Client: The target is a lipid/polyisoprenoid-binding YceI-like domain-containing protein from Streptomycetaceae.

Target sequence: MPLAAGEYEIGPETGRLLVRTFRQGVAARVGHDLLIEAARWEGQVVVSADSATPPTVSVTVDLGALKVLEGTGGVKPLSNGDLRQIHQTMRKMLRTDRHPHAAFTSTAVEIHDDTATVEGDLTLAGRTHPQRLEIQQRDEATLAGTTSVVQSRWGIKPYSGFLGALKLRDAVDIEFTVSLPAR

Starting minibinder: MTRAERDAEELFFMLSKEDAIELQLEFYRQVEKAGFDPDNISEEQLEEAFEKAYEKVMERRRRQ

The two are predicted to dock like this:
Amino acid sequence: MPLAAGEYEIGPETGRLLVRTFRQGVAARVGHDLLIEAARWEGQVVVSADSATPPTVSVTVDLGALKVLEGTGGVKPLSNGDLRQIHQTMRKMLRTDRHPHAAFTSTAVEIHDDTATVEGDLTLAGRTHPQRLEIQQRDEATLAGTTSVVQSRWGIKPYSGFLGALKLRDAVDIEFTVSLPAR
Amino acid sequence: MTRAERDAEELFFMLSKEDAIELQLEFYRQVEKAGFDPDNISEEQLEEAFEKAYEKVMERRRRQ
């Protein structure tokens, strides 16, 4: 996927960053799978004019601005009041008072035709671990990507209820798209 | 808001408030009724207590 050399700013104006959570356990039928969007985030992609120098990627996400777009499953639909409570719970689970941002900084980028892998360091909840992104070029200006974040690796205890009968899957799925403007 | 409702809200991330409170209260009643130890409860015991609680809550709702 060839990109013109330059610095590209990315964020919610030209992209989306989504998180999917999944219910598990003997009580799963009463829980919801959630689709969550990061409403505030910013990043930069730097493509070097020197073809021997790999691109770099950095992203910062405001964890206090995660917003539930929808829940599927459960017994009753989630009301706006329920969503506000869930947002408060997310901020507690992620400890956003002390760790308000997640940050990703690339360490390696490998490009193969219309795909790429991006290795980097993900800082989340005060811990930093390697994380790999899988990137697919959708068209000349649009990249789509995925990764899966295992919460417990960052010391985040997956949410549970009913003495563990209802659990949040430890791995949450991240989906994102970015549109890179023409230079 | 009752104490039980507040406690349920803090425990349940993926449920509506109404479901969290109603199911939580009935679930703990079933755990107590069966004599299960909440600090040492098996998956089979969890399933039994939860299924009974679910059935009672759904039956109660059908009578409305």

Consultant: All structures and binding outcomes here are computed predictions, not measurements.

Client: The first step is Phe27→Ala/Pro38→Val in the binder. Both residues touch target Leu163, and Phe27 also touches Phe162. Would you expect this to destabilise the complex?

Consultant: Yes, likely severely. Val38 keeps its contact, but Ala27 has no lasting partner, and binder Ile41 and Glu43 disengage. Losing the ring may be responsible, though neither mutation is isolated. The starting design remains the template.

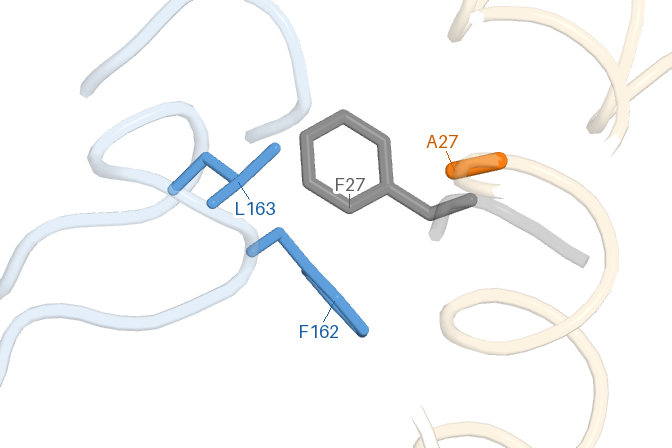
Phe27→Ala beside target Phe162 and Leu163, with the old side chain gray, the new orange and target residues blue. These views use one predicted model apiece and draw its polar contacts as dashes; the text goes by what most predictions agree on, which may be fewer bonds.

Client: Binder Leu15 and Leu23 both touch target Val30 and Phe162, while Glu43 meets Val26. How does Leu15→Arg/Leu23→Ile/Glu43→Ala compare with the template?

Consultant: It is predicted to bind far worse. No reliable pose emerges, so it is only a guess that arginine's charge suits this nonpolar patch poorly.

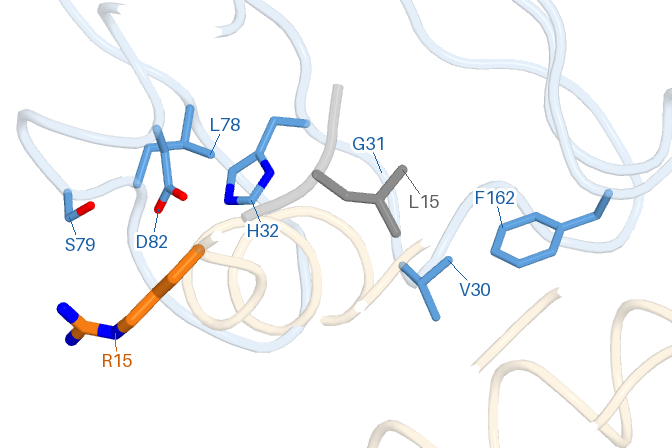
Leu15→Arg, laid onto the template's pose, near target Val30, Gly31 and Phe162.

Client: Which way does Met14→Phe/Glu47→Arg shift affinity? Met14 lies against target Arg23 and Leu166 through Leu168, and Glu47 against Val26.

Consultant: Predicted affinity rises, making this the template. Phe14 keeps the backbone hydrogen bonds to target His32 and adds Tyr159, while Arg47 still touches Val26. The ring may fill the site better, but the charge reversal could also contribute.

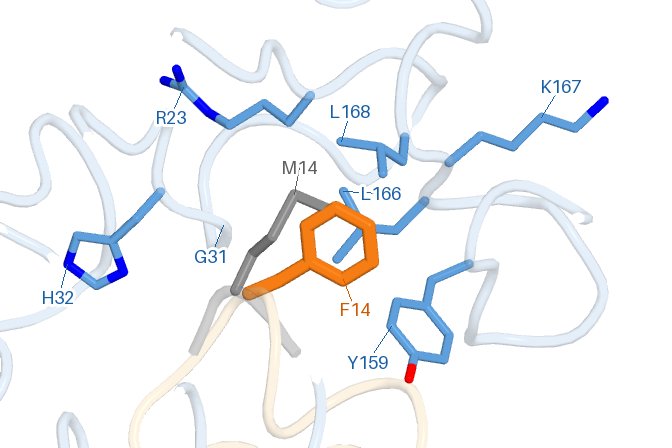
Met14→Phe among target Arg23, His32, Tyr159 and Leu168.

Client: Is Leu11→Val/Leu15→Tyr beneficial? Leu11 now rests on target Gly161 and Phe162, and Leu15, in the binder's loop, on target Val30.

Consultant: No, it is predicted to be very detrimental. Val11 shifts to target Tyr159 and Tyr15 adds Phe162, but hydrogen bonds to target Ser160 and Asp82 disappear. The altered shapes may displace neighbouring residues.

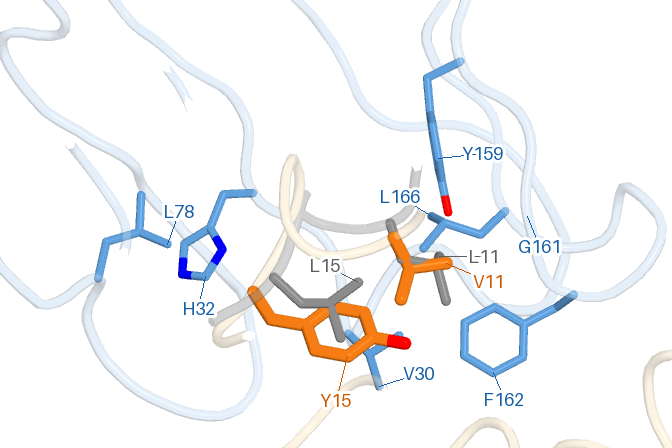
Leu11→Val/Leu15→Tyr near target Val30, Tyr159 and Phe162.

Client: Would Phe12→Arg/Leu23→Phe/Arg47→Gln destabilise the complex? On the target, Phe12 touches Gln85, Leu23 touches Val30 and Phe162, and Arg47 touches Val26.

Consultant: No, the modelled complex is greatly stabilised, and this becomes the template. Arg12 adds a salt bridge to target Asp82, Phe23 reaches Val75, and Gln47 keeps Val26. Binder Arg3 and Asp7 also engage the target loop from Gly161 to Leu163. Charge pairing and fuller packing plausibly both help.

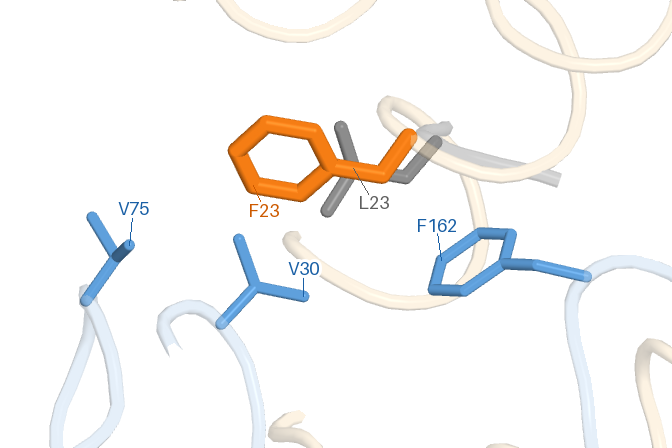
Leu23→Phe beside target Val30, Val75 and Phe162.

Client: Binder Asp19 hydrogen-bonds to target Lys76's backbone, and Leu46 lies against target Leu163 and Ala165. How does Asp19→Pro/Leu46→Lys compare?

Consultant: Predicted binding is much worse. Pro19 loses that bond, and Lys46 trades packing against target Leu163 for a bond to its backbone. Binder Arg3 and Asp7 lose loop contacts too. Lysine's charge may be unwelcome among these nonpolar side chains.

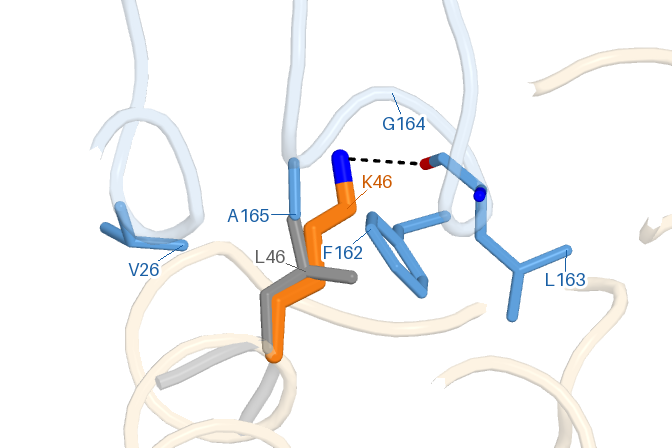
Leu46→Lys near target Leu163 and Ala165.

Client: Where does Phe13→Ile/Lys17→Arg move affinity? Phe13 sits among target Leu34, Ile86, Met90, Tyr159 and Leu168, and Lys17's backbone bonds to target Asp82.

Consultant: Sharply downward, in the prediction. Arg17 keeps the bond, but Ile13 reaches only target Thr89 and Tyr159. The shorter, branched side chain probably leaves this hydrophobic pocket underfilled.

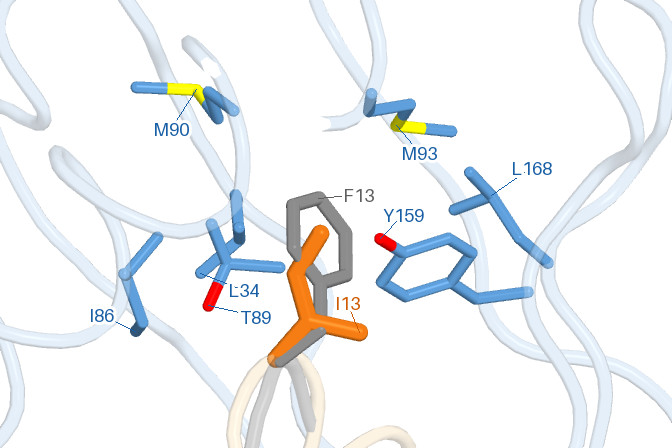
Phe13→Ile among target Leu34, Ile86, Met90 and Tyr159.

Client: Does Glu10→Lys/Arg12→Met/Glu55→Asp help engagement? Glu10 touches target Tyr159 and bonds to Ser160's backbone, Arg12 pairs with Asp82, and Glu55 has no regular partner.

Consultant: No, it is expected to hurt badly. Lys10 only grazes its partners, Met12 keeps just target Gln85, and Asp55 stays unengaged. Losing two polar links may explain it.

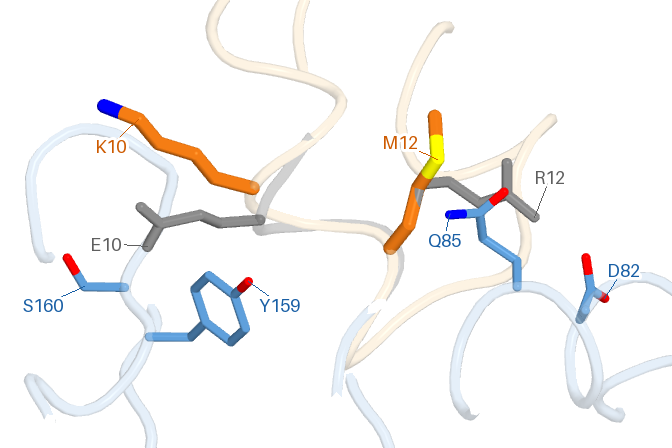
Glu10→Lys/Arg12→Met near target Asp82, Gln85, Tyr159 and Ser160.

Client: Next is Glu10→Lys/Arg12→Met/Phe23→Leu, repeating two mutations and replacing the ring against target Val30, Val75 and Phe162. Would you expect destabilisation?

Consultant: Yes, a large one is predicted. The same polar links vanish, and Leu23 falls short of target Val75. The shared pair looks suspect, so leucine's own cost is unclear.

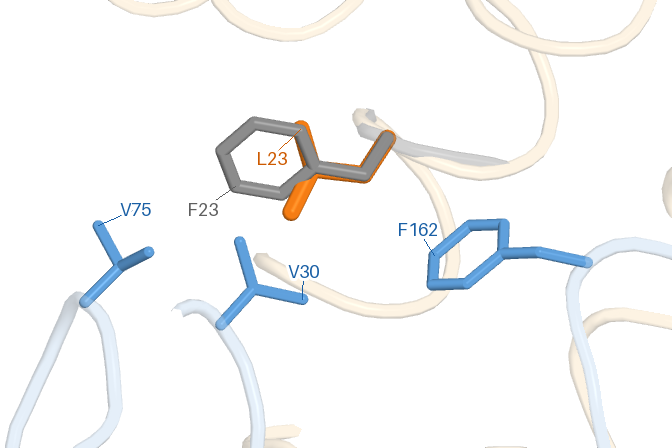
Phe23→Leu beside target Val30, Val75 and Phe162.

Client: How does Asp7→Val/Arg12→Gln/Phe50→Tyr compare? On the target, Asp7 bonds to the Phe162 and Leu163 backbone, Arg12 pairs with Asp82, and Phe50 touches Ala27, Val30 and Phe162.

Consultant: Modelled binding is far weaker. Val7 disengages, Gln12 lacks the salt bridge, and Tyr50 exchanges target Phe162 for Val26. Valine's inability to accept side-chain hydrogen bonds is one possible cause.

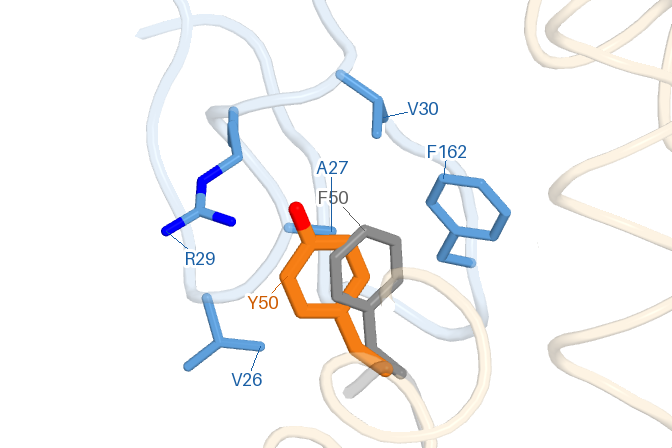
Phe50→Tyr near target Val26, Ala27, Val30 and Phe162.

Client: Which direction does affinity take with Leu11→Arg/Arg12→Met/Asp19→Glu? Leu11 contacts target Gly161 and Phe162, Arg12 contacts Asp82 and Gln85, and Asp19 contacts Lys76.

Consultant: It is predicted to drop steeply. The binder's placement is too uncertain for contacts to explain why.

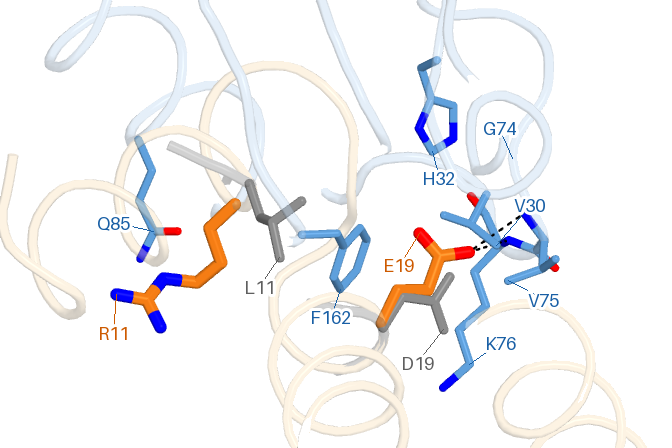
Leu11→Arg/Asp19→Glu with target Val75, Lys76 and Phe162.

Client: Is Glu9→Gln/Gln24→Tyr/Met58→Leu useful? Glu9 forms a salt bridge with target Lys92, Gln24 brushes Phe162, and Met58 touches Val75.

Consultant: No, predicted binding suffers. Gln9 loses the bridge, Tyr24 still only brushes its partner, and Leu58 disengages. The added ring apparently fails to repay the lost charge and reach.

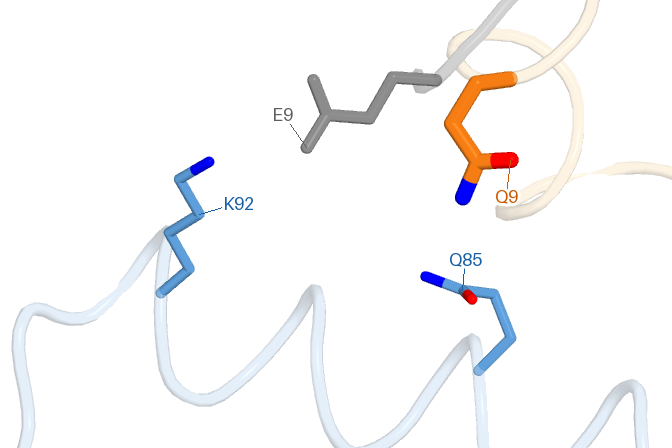
Glu9→Gln near target Gln85 and Lys92.

Client: Would Ser16→Ala/Gln24→Leu weaken the complex? Binder loop residue Ser16 skims target Lys76 through Leu78 and Asp82, and Gln24 skims Phe162.

Consultant: Yes, the modelled complex is much less stable. Ala16 stays peripheral, and Leu24 actually gains packing against target Phe162. Binder Arg3 and Asp7 lose contacts, but the mutated sites offer no clear explanation.

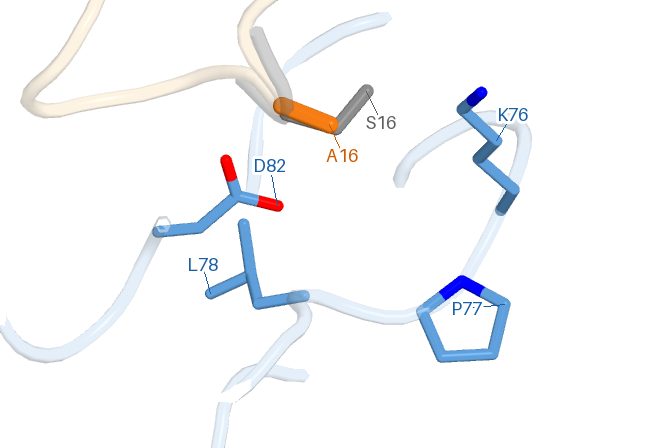
Ser16→Ala near target Lys76, Pro77, Leu78 and Asp82.

Client: How does Glu9→Asp/Ser16→Ala/Val31→Ala compare? Glu9 pairs with target Lys92, Ser16 has those same light contacts, and Val31 grazes target Leu163.

Consultant: It is predicted to bind worse. Asp9 bonds through its backbone to target Tyr159, Ala16 settles against Lys76, and Ala31 loses touch. The salt bridge disappears, perhaps because aspartate is too short.

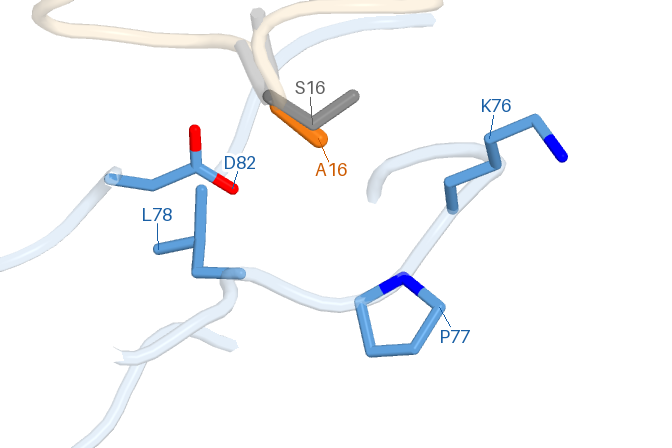
Ser16→Ala beside target Lys76 and Asp82.

Client: Which way does Phe23→Asn/Gln47→Ser shift affinity? Phe23 covers target Val30, Val75 and Phe162, and Gln47 meets Val26.

Consultant: Predicted affinity falls greatly, with no dependable pose. Small, polar asparagine is presumably a poor match for three hydrophobic partners, though serine may contribute.

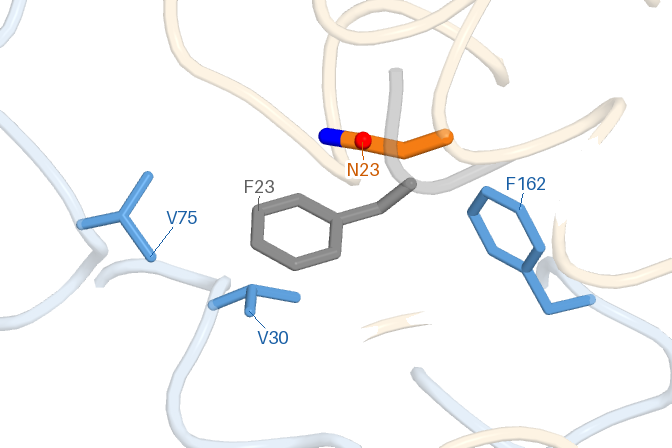
Phe23→Asn with target Val30, Val75 and Phe162.

Client: Can Glu10→Ser/Met58→Ser be considered beneficial? Glu10 engages target Tyr159 and Ser160, and Met58 engages Val75.

Consultant: No, it is predicted to be detrimental. Ser10 keeps target Tyr159 but loses the Ser160 bond, Ser58 disengages, and binder Glu9 loses its salt bridge. Serine probably lacks the reach at both positions.

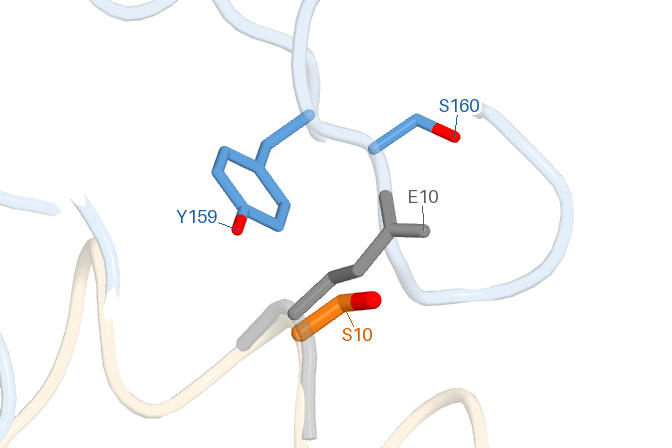
Glu10→Ser beside target Tyr159 and Ser160.

Client: Would Glu10→Lys/Phe14→Met destabilise the complex? Both residues touch target Tyr159, with Glu10 also bonding to Ser160 and Phe14 to His32.

Consultant: Yes, likely by a lot. Met14 keeps the backbone bonds but loses target Tyr159, and Lys10 makes only glancing contact. Every step containing Lys10 fares far worse, which implicates it without isolating it.

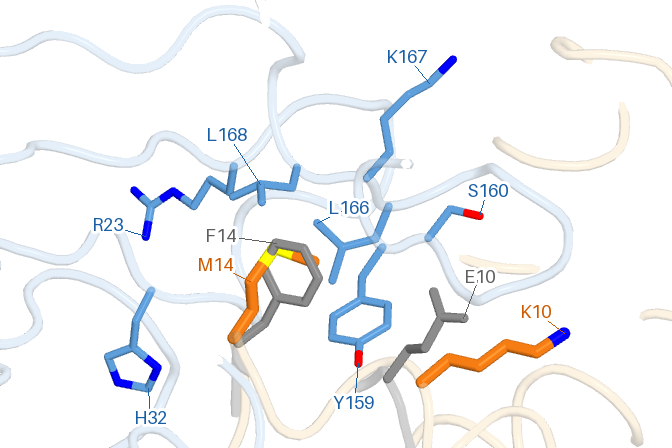
Glu10→Lys/Phe14→Met near target His32, Tyr159 and Ser160.

Client: How does Glu10→Asp/Lys17→Ile compare? Glu10 bonds to target Ser160, and Lys17's backbone to target Asp82.

Consultant: Computed binding is worse. Both bonds survive, and Ile17 adds packing against target Asp82 and Gln85. However, binder Arg12 loses its salt bridge and Asp19 its hydrogen bond, so isoleucine may disturb this polar cluster.

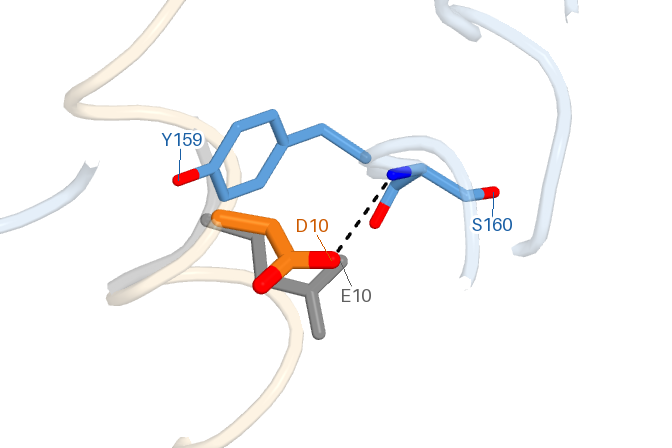
Glu10→Asp beside target Tyr159 and Ser160.

Client: Which design is best overall?

Consultant: The template from step five, carrying Phe12→Arg/Met14→Phe/Leu23→Phe/Glu47→Gln. It is predicted to bind far better than the start, with a confidently modelled interface.

Final sequence: MTRAERDAEELRFFLSKEDAIEFQLEFYRQVEKAGFDPDNISEEQLQEAFEKAYEKVMERRRRQ

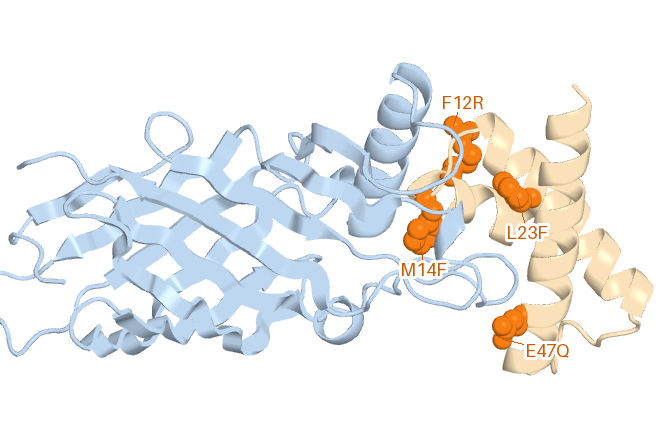
The final complex, with the target pale blue, the binder pale orange and side chains that differ from the start as orange spheres.

Client: What does this target want from a binder?

Consultant: The predictions favor an aromatic core, although grouped mutations make each position's role an inference. Binder Phe13 fills the pocket around target Leu34, Ile86 and Met90, and Phe14 meets target Tyr159 while its backbone bonds to His32. Binder Phe23, Phe27 and Phe50 surround target Phe162, with leucines at binder positions 11, 15 and 46 extending the nonpolar surface.

Around that core, they favor polar side chains of matching charge and reach: binder Arg12 for target Asp82, Glu9 for target Lys92, and acidic residues at 7, 10 and 19 to accept hydrogen bonds from target loop backbones. They disfavor designs that shrink the rings, put charges in place of those leucines, introduce lysine at 10 or give up salt bridges for extra packing.